The starting design was a 79-residue minibinder that set two of its helices, the first and the third, against a largely helical face of the target, with its second helix touching one edge. The target was a TetR-type helix-turn-helix domain protein from Mycobacteriaceae, a family of DNA-binding regulators; the sequence used may be one domain of it.

Target sequence: MRRLRNTDSRTEQESAILKAAAEEVALVGIGRLSMDVVARQAGVSRSTLYRRFPSRDALITELGRQTFEFAMARLQTVAIDSGPQAASVAAFREGVRLLTGEPVMRRFLQLDGEFTATTEMVAEARLFLVSAATAMAKALRAAGATMSDHELMAVAEVHIRLAASLVQVNTDVLDVTDDDAVARYAKTYLAPLVH

Starting design: MKEYSPWELLNIFWLASRASGPRQARLVDKLDEALTSYKAHFQAEVARVGAGNIAEYEFIEYNVISEVLSEFIARKRAE

This is the structural model for those sequences.
């Protein structure tokens, strides 16, 4: 068996901890995340866990950052080398796939919860929407969209709002788990908005 | 100064809005620190590349983030 080289154990430990945290959040939700369970699942001592993430809040913050930044990078990647209408279809399909299939994101966005509009929930939605729409607008511009910045942001917001709404409130109009159906939906109703 | 992404700001806000007591106060202070850093980095980028080279939707994002978080921080500190 080959002897392992001296590796950056800090990065390996942080990755194992974040993976364990993601699995626990997916299982029990953010509110019930247990630091003891995370340490056990990551194969690290409680002391090591708190050395890397000084608090439960610090761990949750980093987990959220990793989750959302990965999702936005995926939107950029699937839009690359496409014309703007094809990029609209690709990014919408990927966004829907992420919202239906990324359990940590679903927990942060509460997509399977009861609708209740508090001041803080409205603020939370505004923060998500503006940054997700900005990422979508950047992806569409990179794919060649020529619309004004204002128009592009508005169209990008339509993409995000529709994806979130369709995933949160299922109807018989679109099966959000069928990638081809999602792509056809975007080609019909969203791609014509992008120029 | 640490650069904060919009997603880190969202997640700190998510935690602060659901916390209470001394934990909420600490999270509000952390959010204020993070927002200050975010603003400073955005303003430095505008200065570096020029306002005319920043897309309007990036200013919209900046303004919404700044407005939402400043209002929340002020309100929680007044309670």
């Amino acid at each position: 068996m080959r002897r392992l080289r001296n590796t950056d154990s800090r990065t390996e430990q942080e990755s194992a901890i974040l993976k364990a945290a993601a699995e626990e959040v997916a299982l029990v939700g953010i509110g019930r995340l247990s630091m003891d369970v995370v340490a056990r699942q990551a194969g690290v001592s409680r002391s090591t866990l708190y050395r890397r993430f000084p608090s439960r809040d610090a761990l949750i913050t980093e987990l959220g950052r990793q989750t959302f930044e990965f999702a936005m990078a995926r939107l950029q990647t699937v839009a690359i080398d496409s014309g703007p209408q094809a990029a609209s279809v690709a990014a919408f399909r990927e966004g829907v796939r992420l919202l239906t299939g990324e359990p940590v994101m679903r927990r942060f966005l509460q997509l399977d919860g009861e609708f209740t509009a508090t001041t803080e929930m409205v603020a939370e939605a505004r923060l998500f929407l503006v940054s997700a729409a900005t990422a979508m607008a950047k992806a569409l511009r990179a794919a060649g969209a020529t619309m004004s910045d204002h128009e592009l942001m508005a169209v990008a917001e339509v993409h995000i709002r529709l994806a979130a709404s369709l995933v949160q409130v299922n109807t018989d109009v679109l099966d959000v788990t069928d990638d081809d159906a999602v792509a056809r939906y975007a080609k019909t109703y969203l791609a014509p908005l992008v120029h | 100064m640490k650069e904060y992404s919009p997603w880190e700001l969202l997640n700190i806000f998510w935690l602060a809005s659901r916390a209470s007591g001394p934990r909420q106060a600490r999270l509000v202070d952390k959010l204020d620190e993070a927002l200050t850093s975010y603003k400073a980095h955005f303003q430095a980028e505008v200065a570096r590349v020029g306002a005319g080279n920043i897309a309007e939707y990036e200013f919209i994002e900046y303004n919404v983030i700044s407005e939402v978080l400043s209002e929340f921080i002020a309100r929680k500190r007044a309670e």

On the binder's first helix, W7, L10 and F13 covered a greasy patch around the target's F68, L127 and F128. W14 lay over F108, and L15 sat beside D57 and I60. On the third helix, Y57 and I60 reached the target's M153, E61 met S131, and I65 and V68 lay along L127. Charge pairs framed this core: the binder's R18 with E124, R23 with D57, E58 with K138, E67 with R126, and R75 and K76 with E120. The structures are models, and every verdict on binding below is a computed prediction drawn from a modelled interface, not a measurement. Each mutant was compared with the reference, meaning the best design so far, which at first was the starting design.

The first mutant carried I65T, in the third helix. The replacement was predicted to be neutral, so the reference stayed as it was. I65 had rested against the target's L127, and T65 did the same. Threonine is smaller and more polar than isoleucine, but it kept the one neighbor this position had, which may be why little changed.

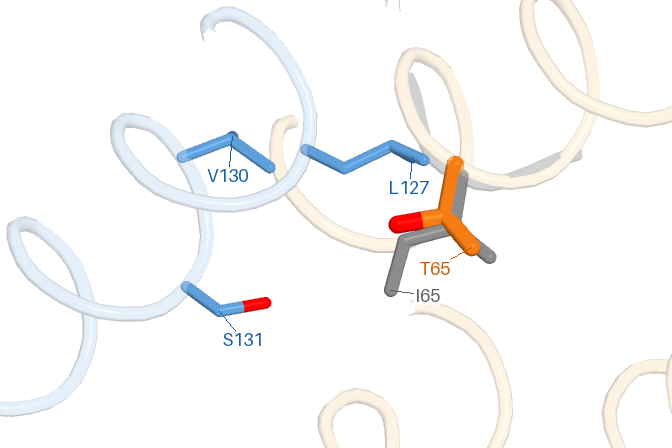
I65T on the binder, with the old side chain in gray, the new one in orange and the target's L127, V130 and S131 in blue. The close-ups each come from a single predicted structure, whose polar contacts are dashed; a bond that most other predictions lack is treated as absent in the text.

Next came E58D, near the start of the third helix. This mutant was predicted to bind about as well as the reference, which was kept. E58 had lain along the target's K138 and formed a salt bridge with it. D58, one carbon shorter, gave up the broader contact but held the salt bridge, and keeping that charge pair probably accounts for the even result.

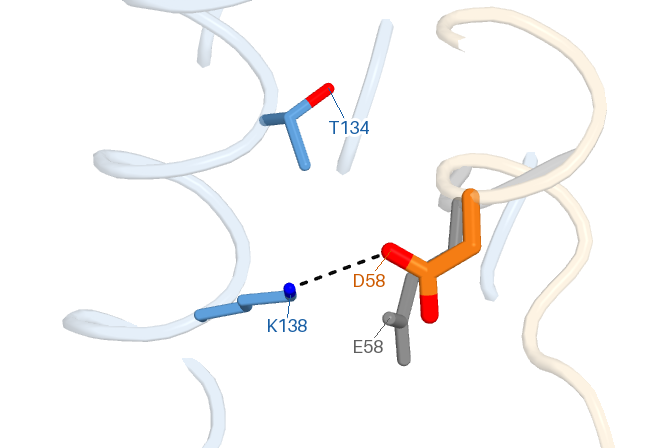
E58D on the binder, shown with the target's T134 and K138.

The L27M replacement fell in the second helix, at the edge of the interface. It was predicted to be deleterious, and the reference did not change. L27 touched the target's D57, and so did M27. The contacts therefore do not explain the loss.

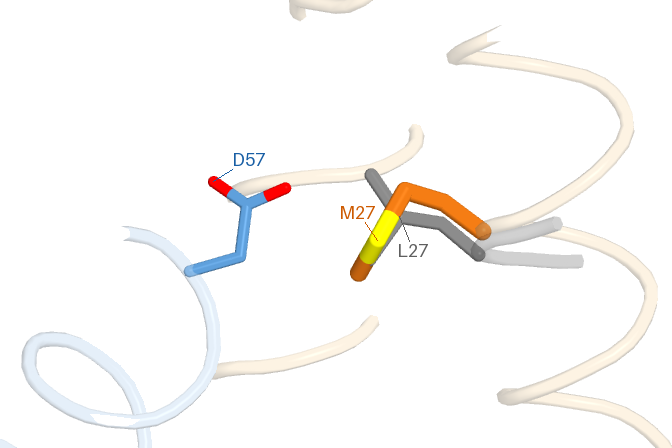
L27M on the binder, shown beside the target's D57.

R23N was also in the second helix, facing the same target residue. The mutant was predicted to bind worse, so R23 stayed in the reference. R23 had made a salt bridge with the target's D57, although it also sat near the like-charged R56. Asparagine is shorter and carries no charge, and N23 made only marginal contact with D57. Losing the salt bridge likely outweighed any relief from being near R56.

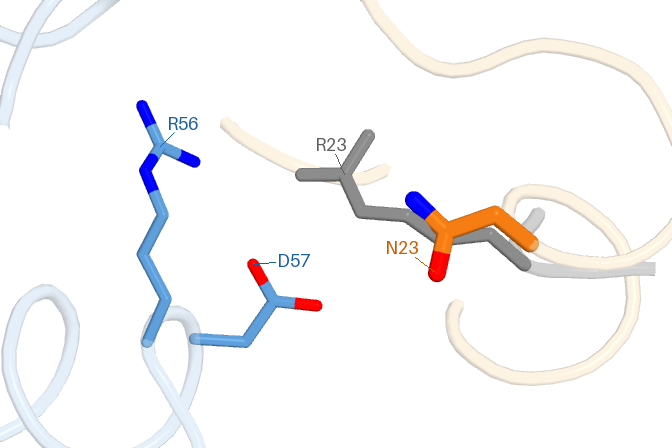
R23N on the binder, shown with the target's R56 and D57.

In the S17A mutant, a small polar residue late in the first helix gave way to a small apolar one. It was predicted to bind better, and it became the new reference. Both S17 and A17 lay against the target's E120, so the contacts do not account for the gain. S17 had made no hydrogen bond to the target, so at least none was given up.

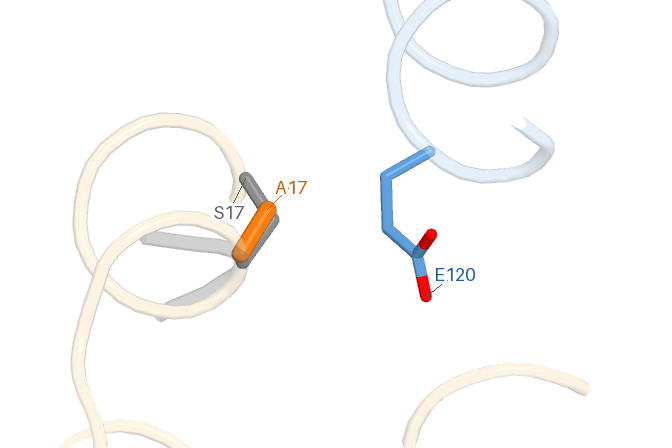
S17A on the binder, shown with the target's E120.

L10I, tried on that new reference, changed the shape of a greasy side chain in the first helix while keeping its size. The replacement was predicted to be neutral and was not carried forward. L10 had touched the target's L127 and F128, whereas I10 kept only L127. Elsewhere, the binder's N11 lost its side-chain hydrogen bond to the backbone of T61. With an apolar residue still against L127, these losses did not register as a clear penalty.

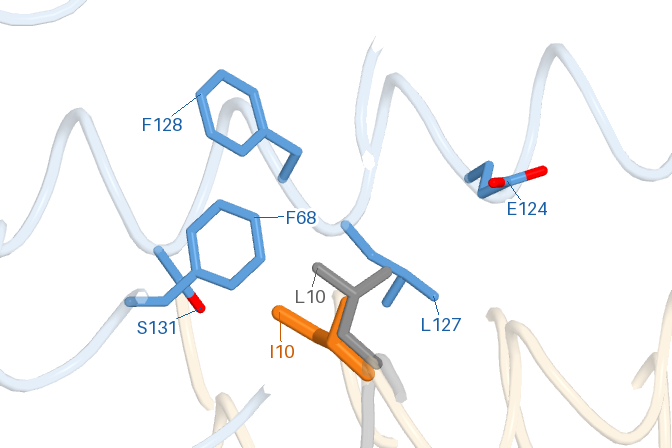
L10I on the binder, shown with the target's F68, E124, L127, F128 and S131.

V68T swapped one branched side chain for another of similar size, but more polar, in the third helix. The mutant was predicted to perform on a par with the reference, which stood. V68 had lain against the target's A123, R126 and L127. T68 stayed against A123 and L127 and hydrogen-bonded to R126 instead of resting on it. The new polar contact may have offset what the lost methyl group had provided.

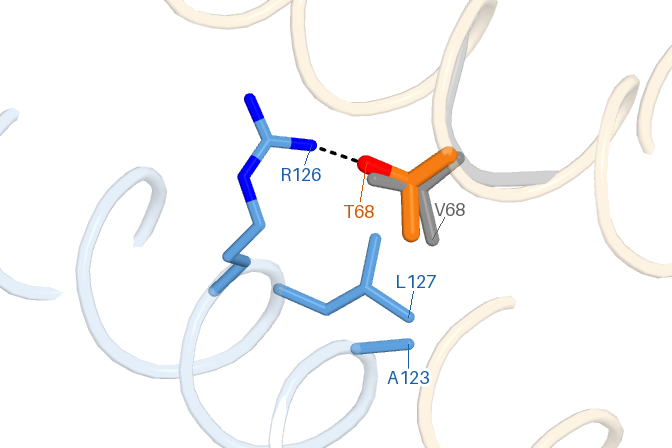
V68T on the binder, shown with the target's A123, R126 and L127.

E61L put a greasy side chain in place of a charged one in the middle of the third helix. It was predicted to bind worse, so the reference kept E61. E61 had hydrogen-bonded to the target's S131 while lying against V130, S131 and T134. L61 touched the same three residues but could not make the hydrogen bond, a likely reason for the drop. Nearby, the binder's E58 lost its packing against K138, and contact with R126 passed from V68 to V64.

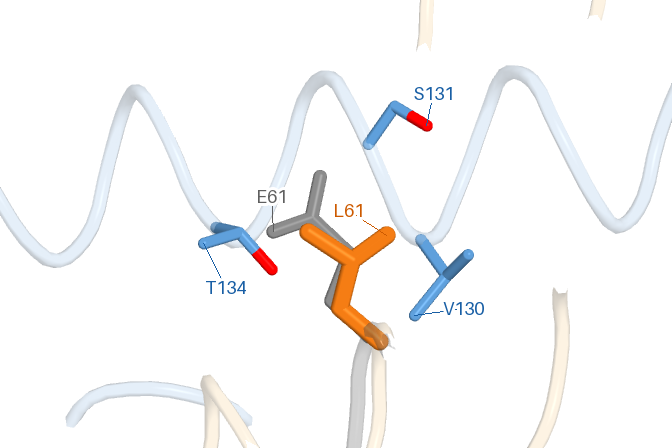
E61L on the binder, shown with the target's V130, S131 and T134.

Y57F removed a single hydroxyl from an aromatic ring at the start of the third helix. The prediction showed no meaningful change, and the reference was retained. Y57 and F57 both lay against the target's A137, K138, D149 and M153. The tyrosine had made no hydrogen bond to the target, so its hydroxyl probably contributed little here.

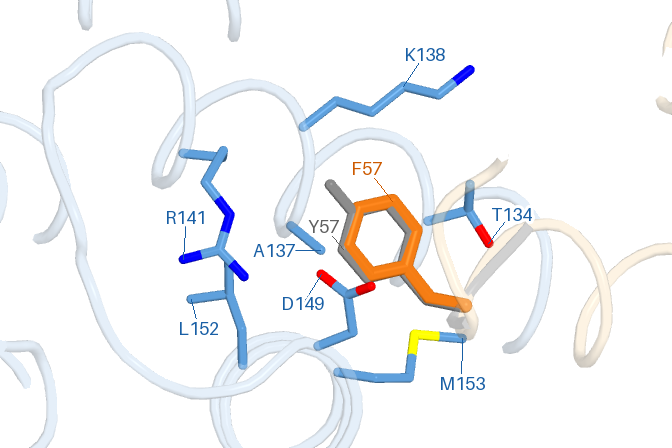
Y57F on the binder, shown with the target's T134, A137, K138, R141, D149, L152 and M153.

W14M exchanged a large, rigid aromatic for a slimmer, flexible side chain in the first helix. The mutant was predicted to bind better and became the reference, now carrying both S17A and W14M. W14 had lain against the target's I30 and F108 and hydrogen-bonded to the backbone of F108. M14 lost that bond but kept both neighbors and added E124. At the same time, the binder's L10 reached F68 and its R18 reached Q110. Methionine's flexibility may have let the surrounding side chains settle more closely.

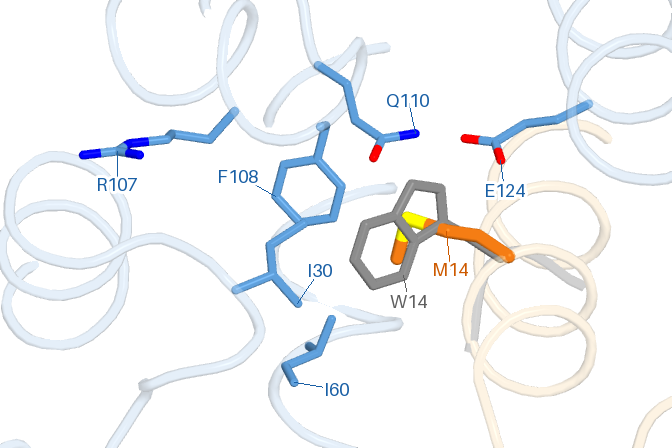
W14M on the binder, shown with the target's I30, I60, R107, F108, Q110 and E124.

E58D was then tried again, this time in the background of S17A and W14M. It was once more predicted to be neutral, and E58 stayed. As before, the glutamate's broader contact with the target's K138 disappeared while the salt bridge survived in D58. The agreement between the two backgrounds suggests that the acid's charge matters more here than its length.

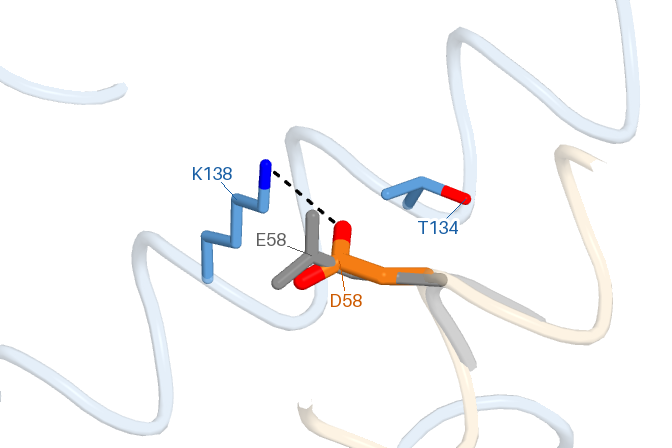
E58D on the binder in the later background, shown with the target's T134 and K138.

L15F placed a bulky aromatic ring in the first helix, facing the target's D57 and I60. It was predicted to bind far worse, and the reference kept L15. L15 had rested against both residues, but F15 held no steady contact with the target. The disturbance spread: W7 lost M72, L10 lost F68 and N11 lost G64. The ring was probably too large for the space leucine had filled.

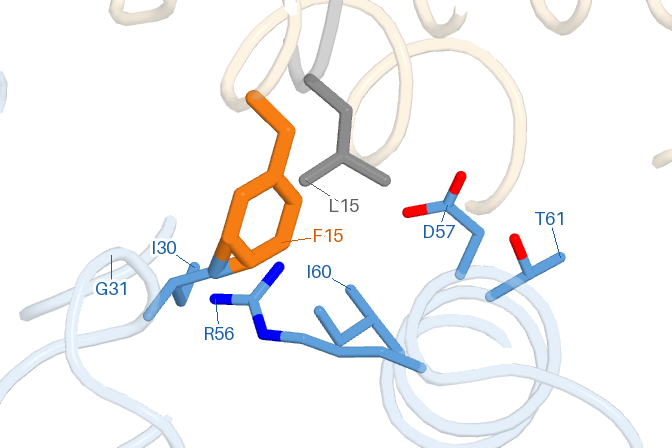
L15F on the binder, shown with the target's I30, G31, R56, D57, I60 and T61.

A55P fell in the loop just before the third helix. The mutant was predicted to bind about equally well, leaving the reference unchanged. Both A55 and P55 made only slight contact with the target's D149. A position that touches the target so little would be expected to have little influence, provided the loop tolerates proline, as it seemed to in the model.

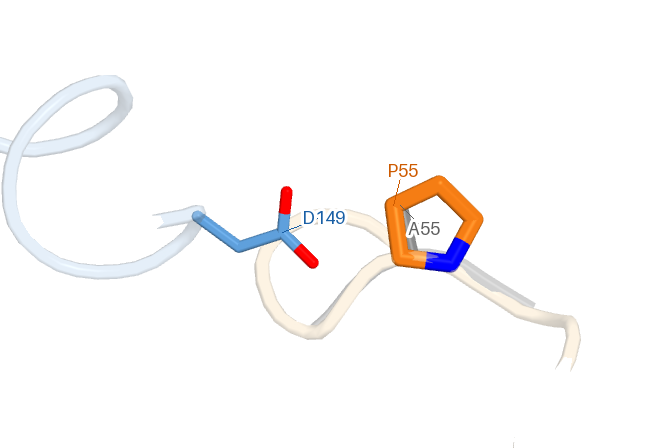
A55P on the binder, shown with the target's D149.

N11A trimmed a polar side chain in the first helix down to a methyl group. The replacement was predicted to be beneficial, and it joined S17A and W14M in the reference. N11 had hydrogen-bonded to the backbone of the target's T61 and lain against T61, G64 and F108. A11 kept only T61 and G64. Around it, the binder's M14 traded I30 for F68, and R18 gained a side-chain hydrogen bond to the backbone of F108, while L10 lost E124 and L69 lost L127. The smaller residue may have made room for the rearrangement at M14 and R18.

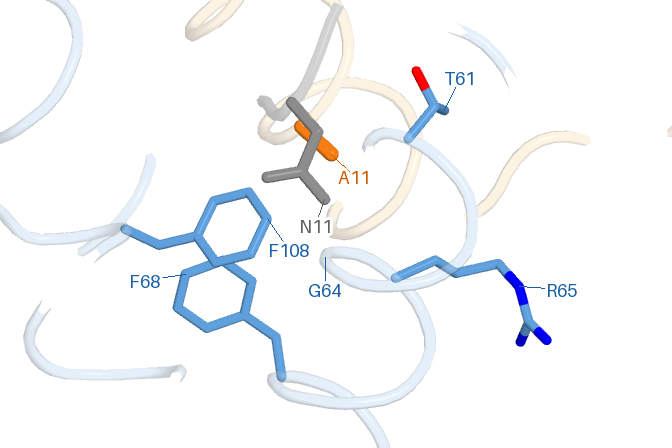
N11A on the binder, shown with the target's T61, G64, R65, F68 and F108.

E8A removed a negative charge from the first helix. It was predicted to make no real difference, so E8 remained. E8 had lain against the target's R65 but also close to the like-charged E62. A8 still touched R65 and no longer faced E62. The loss of an attractive charge near R65 and of a repulsive one near E62 may roughly have cancelled.

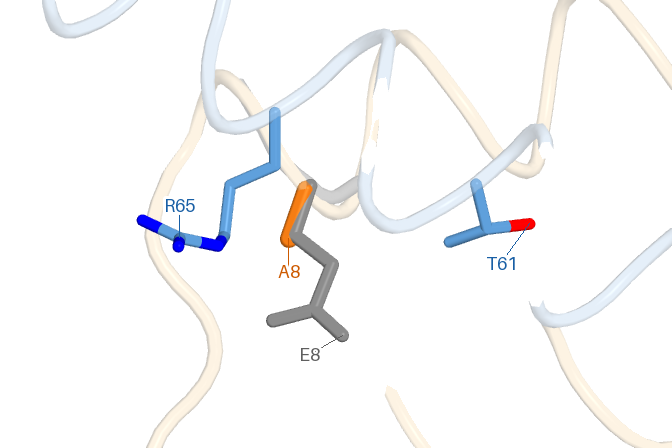
E8A on the binder, shown with the target's T61 and R65.

Y57I returned to the start of the third helix, replacing the aromatic ring with a branched aliphatic chain. This mutant was predicted to be level with the reference, which kept Y57. I57 stayed against the target's K138, D149 and M153 but lost A137. Nearby, E56 lost its packing against H150 and sat close to the like-charged D149, E58 lost its packing against K138, and L69 regained L127. Apolar contact with M153 was apparently enough to hold the position.

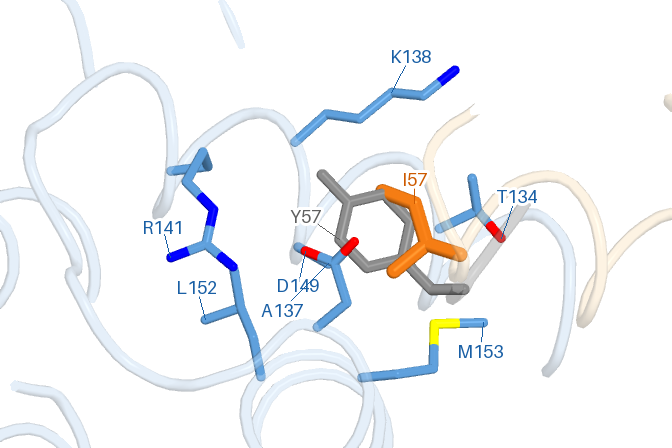
Y57I on the binder, shown with the target's T134, A137, K138, R141, D149, L152 and M153.

L15I tested a branched side chain of leucine's own size in the first helix. It was predicted to be neutral, and the reference kept L15. I15 held the target's D57 and I60 and also touched T61, while the binder's L69 regained L127. Matching the original size probably mattered more than the exact branching.

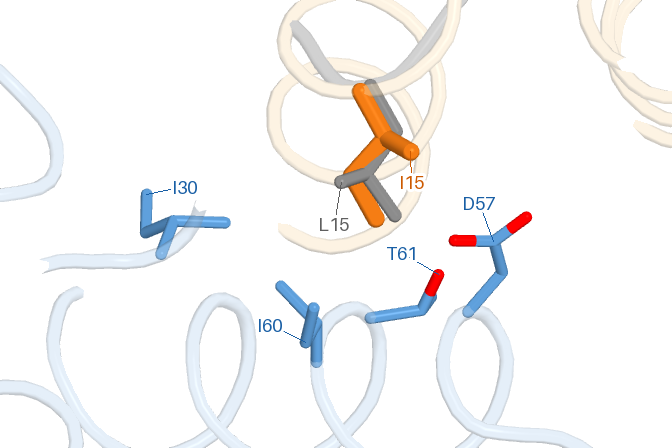
L15I on the binder, shown with the target's I30, D57, I60 and T61.

The best design overall was therefore the starting design with N11A, W14M and S17A, and it was predicted to bind far better than the start.

Final design: MKEYSPWELLAIFMLAARASGPRQARLVDKLDEALTSYKAHFQAEVARVGAGNIAEYEFIEYNVISEVLSEFIARKRAE

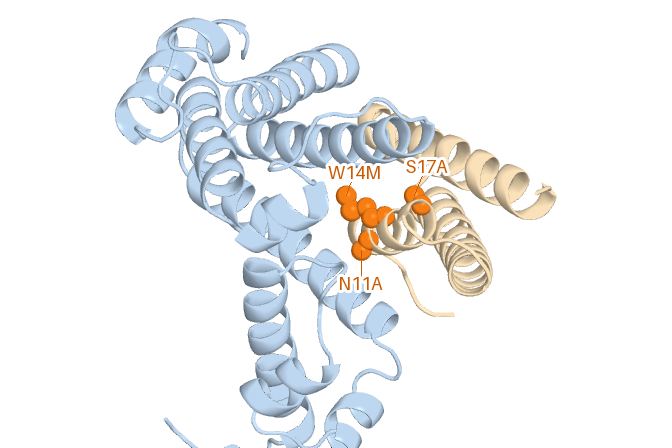
The whole final complex, with the target in pale blue, the binder in pale orange and the side chains at positions 11, 14 and 17 as orange spheres.

For this target, the predictions favor a first helix that is greasy and closely fitted. Position 15 faces D57 and I60 and wants a mid-sized aliphatic: leucine and isoleucine were level, while phenylalanine was far worse. Position 14, over F108, did better with methionine than with tryptophan. Position 11, beside T61 and G64, did better with alanine than with asparagine, even at the cost of a hydrogen bond. Position 17, near E120, preferred alanine to serine for reasons the contacts do not show. Position 10 accepted either leucine or isoleucine against L127.

Charge was favored where it had a clear partner. Position 23 should keep an arginine for D57, since asparagine was worse, and position 58 needs an acid for K138, with either length serving. Position 61 should keep its glutamate, which can hydrogen-bond to S131; leucine there was predicted to be worse. By contrast, the glutamate at position 8, caught between R65 and E62, could be replaced by alanine without a predicted cost.

Several positions leave room for other aims. Position 57 took tyrosine, phenylalanine or isoleucine near M153, positions 65 and 68 took threonine near L127, and position 55 took proline. Position 27 is best left as leucine, though the reason is unclear. The things to avoid are oversized rings at position 15, the loss of the charge that meets D57, and a greasy side chain in place of the glutamate facing S131.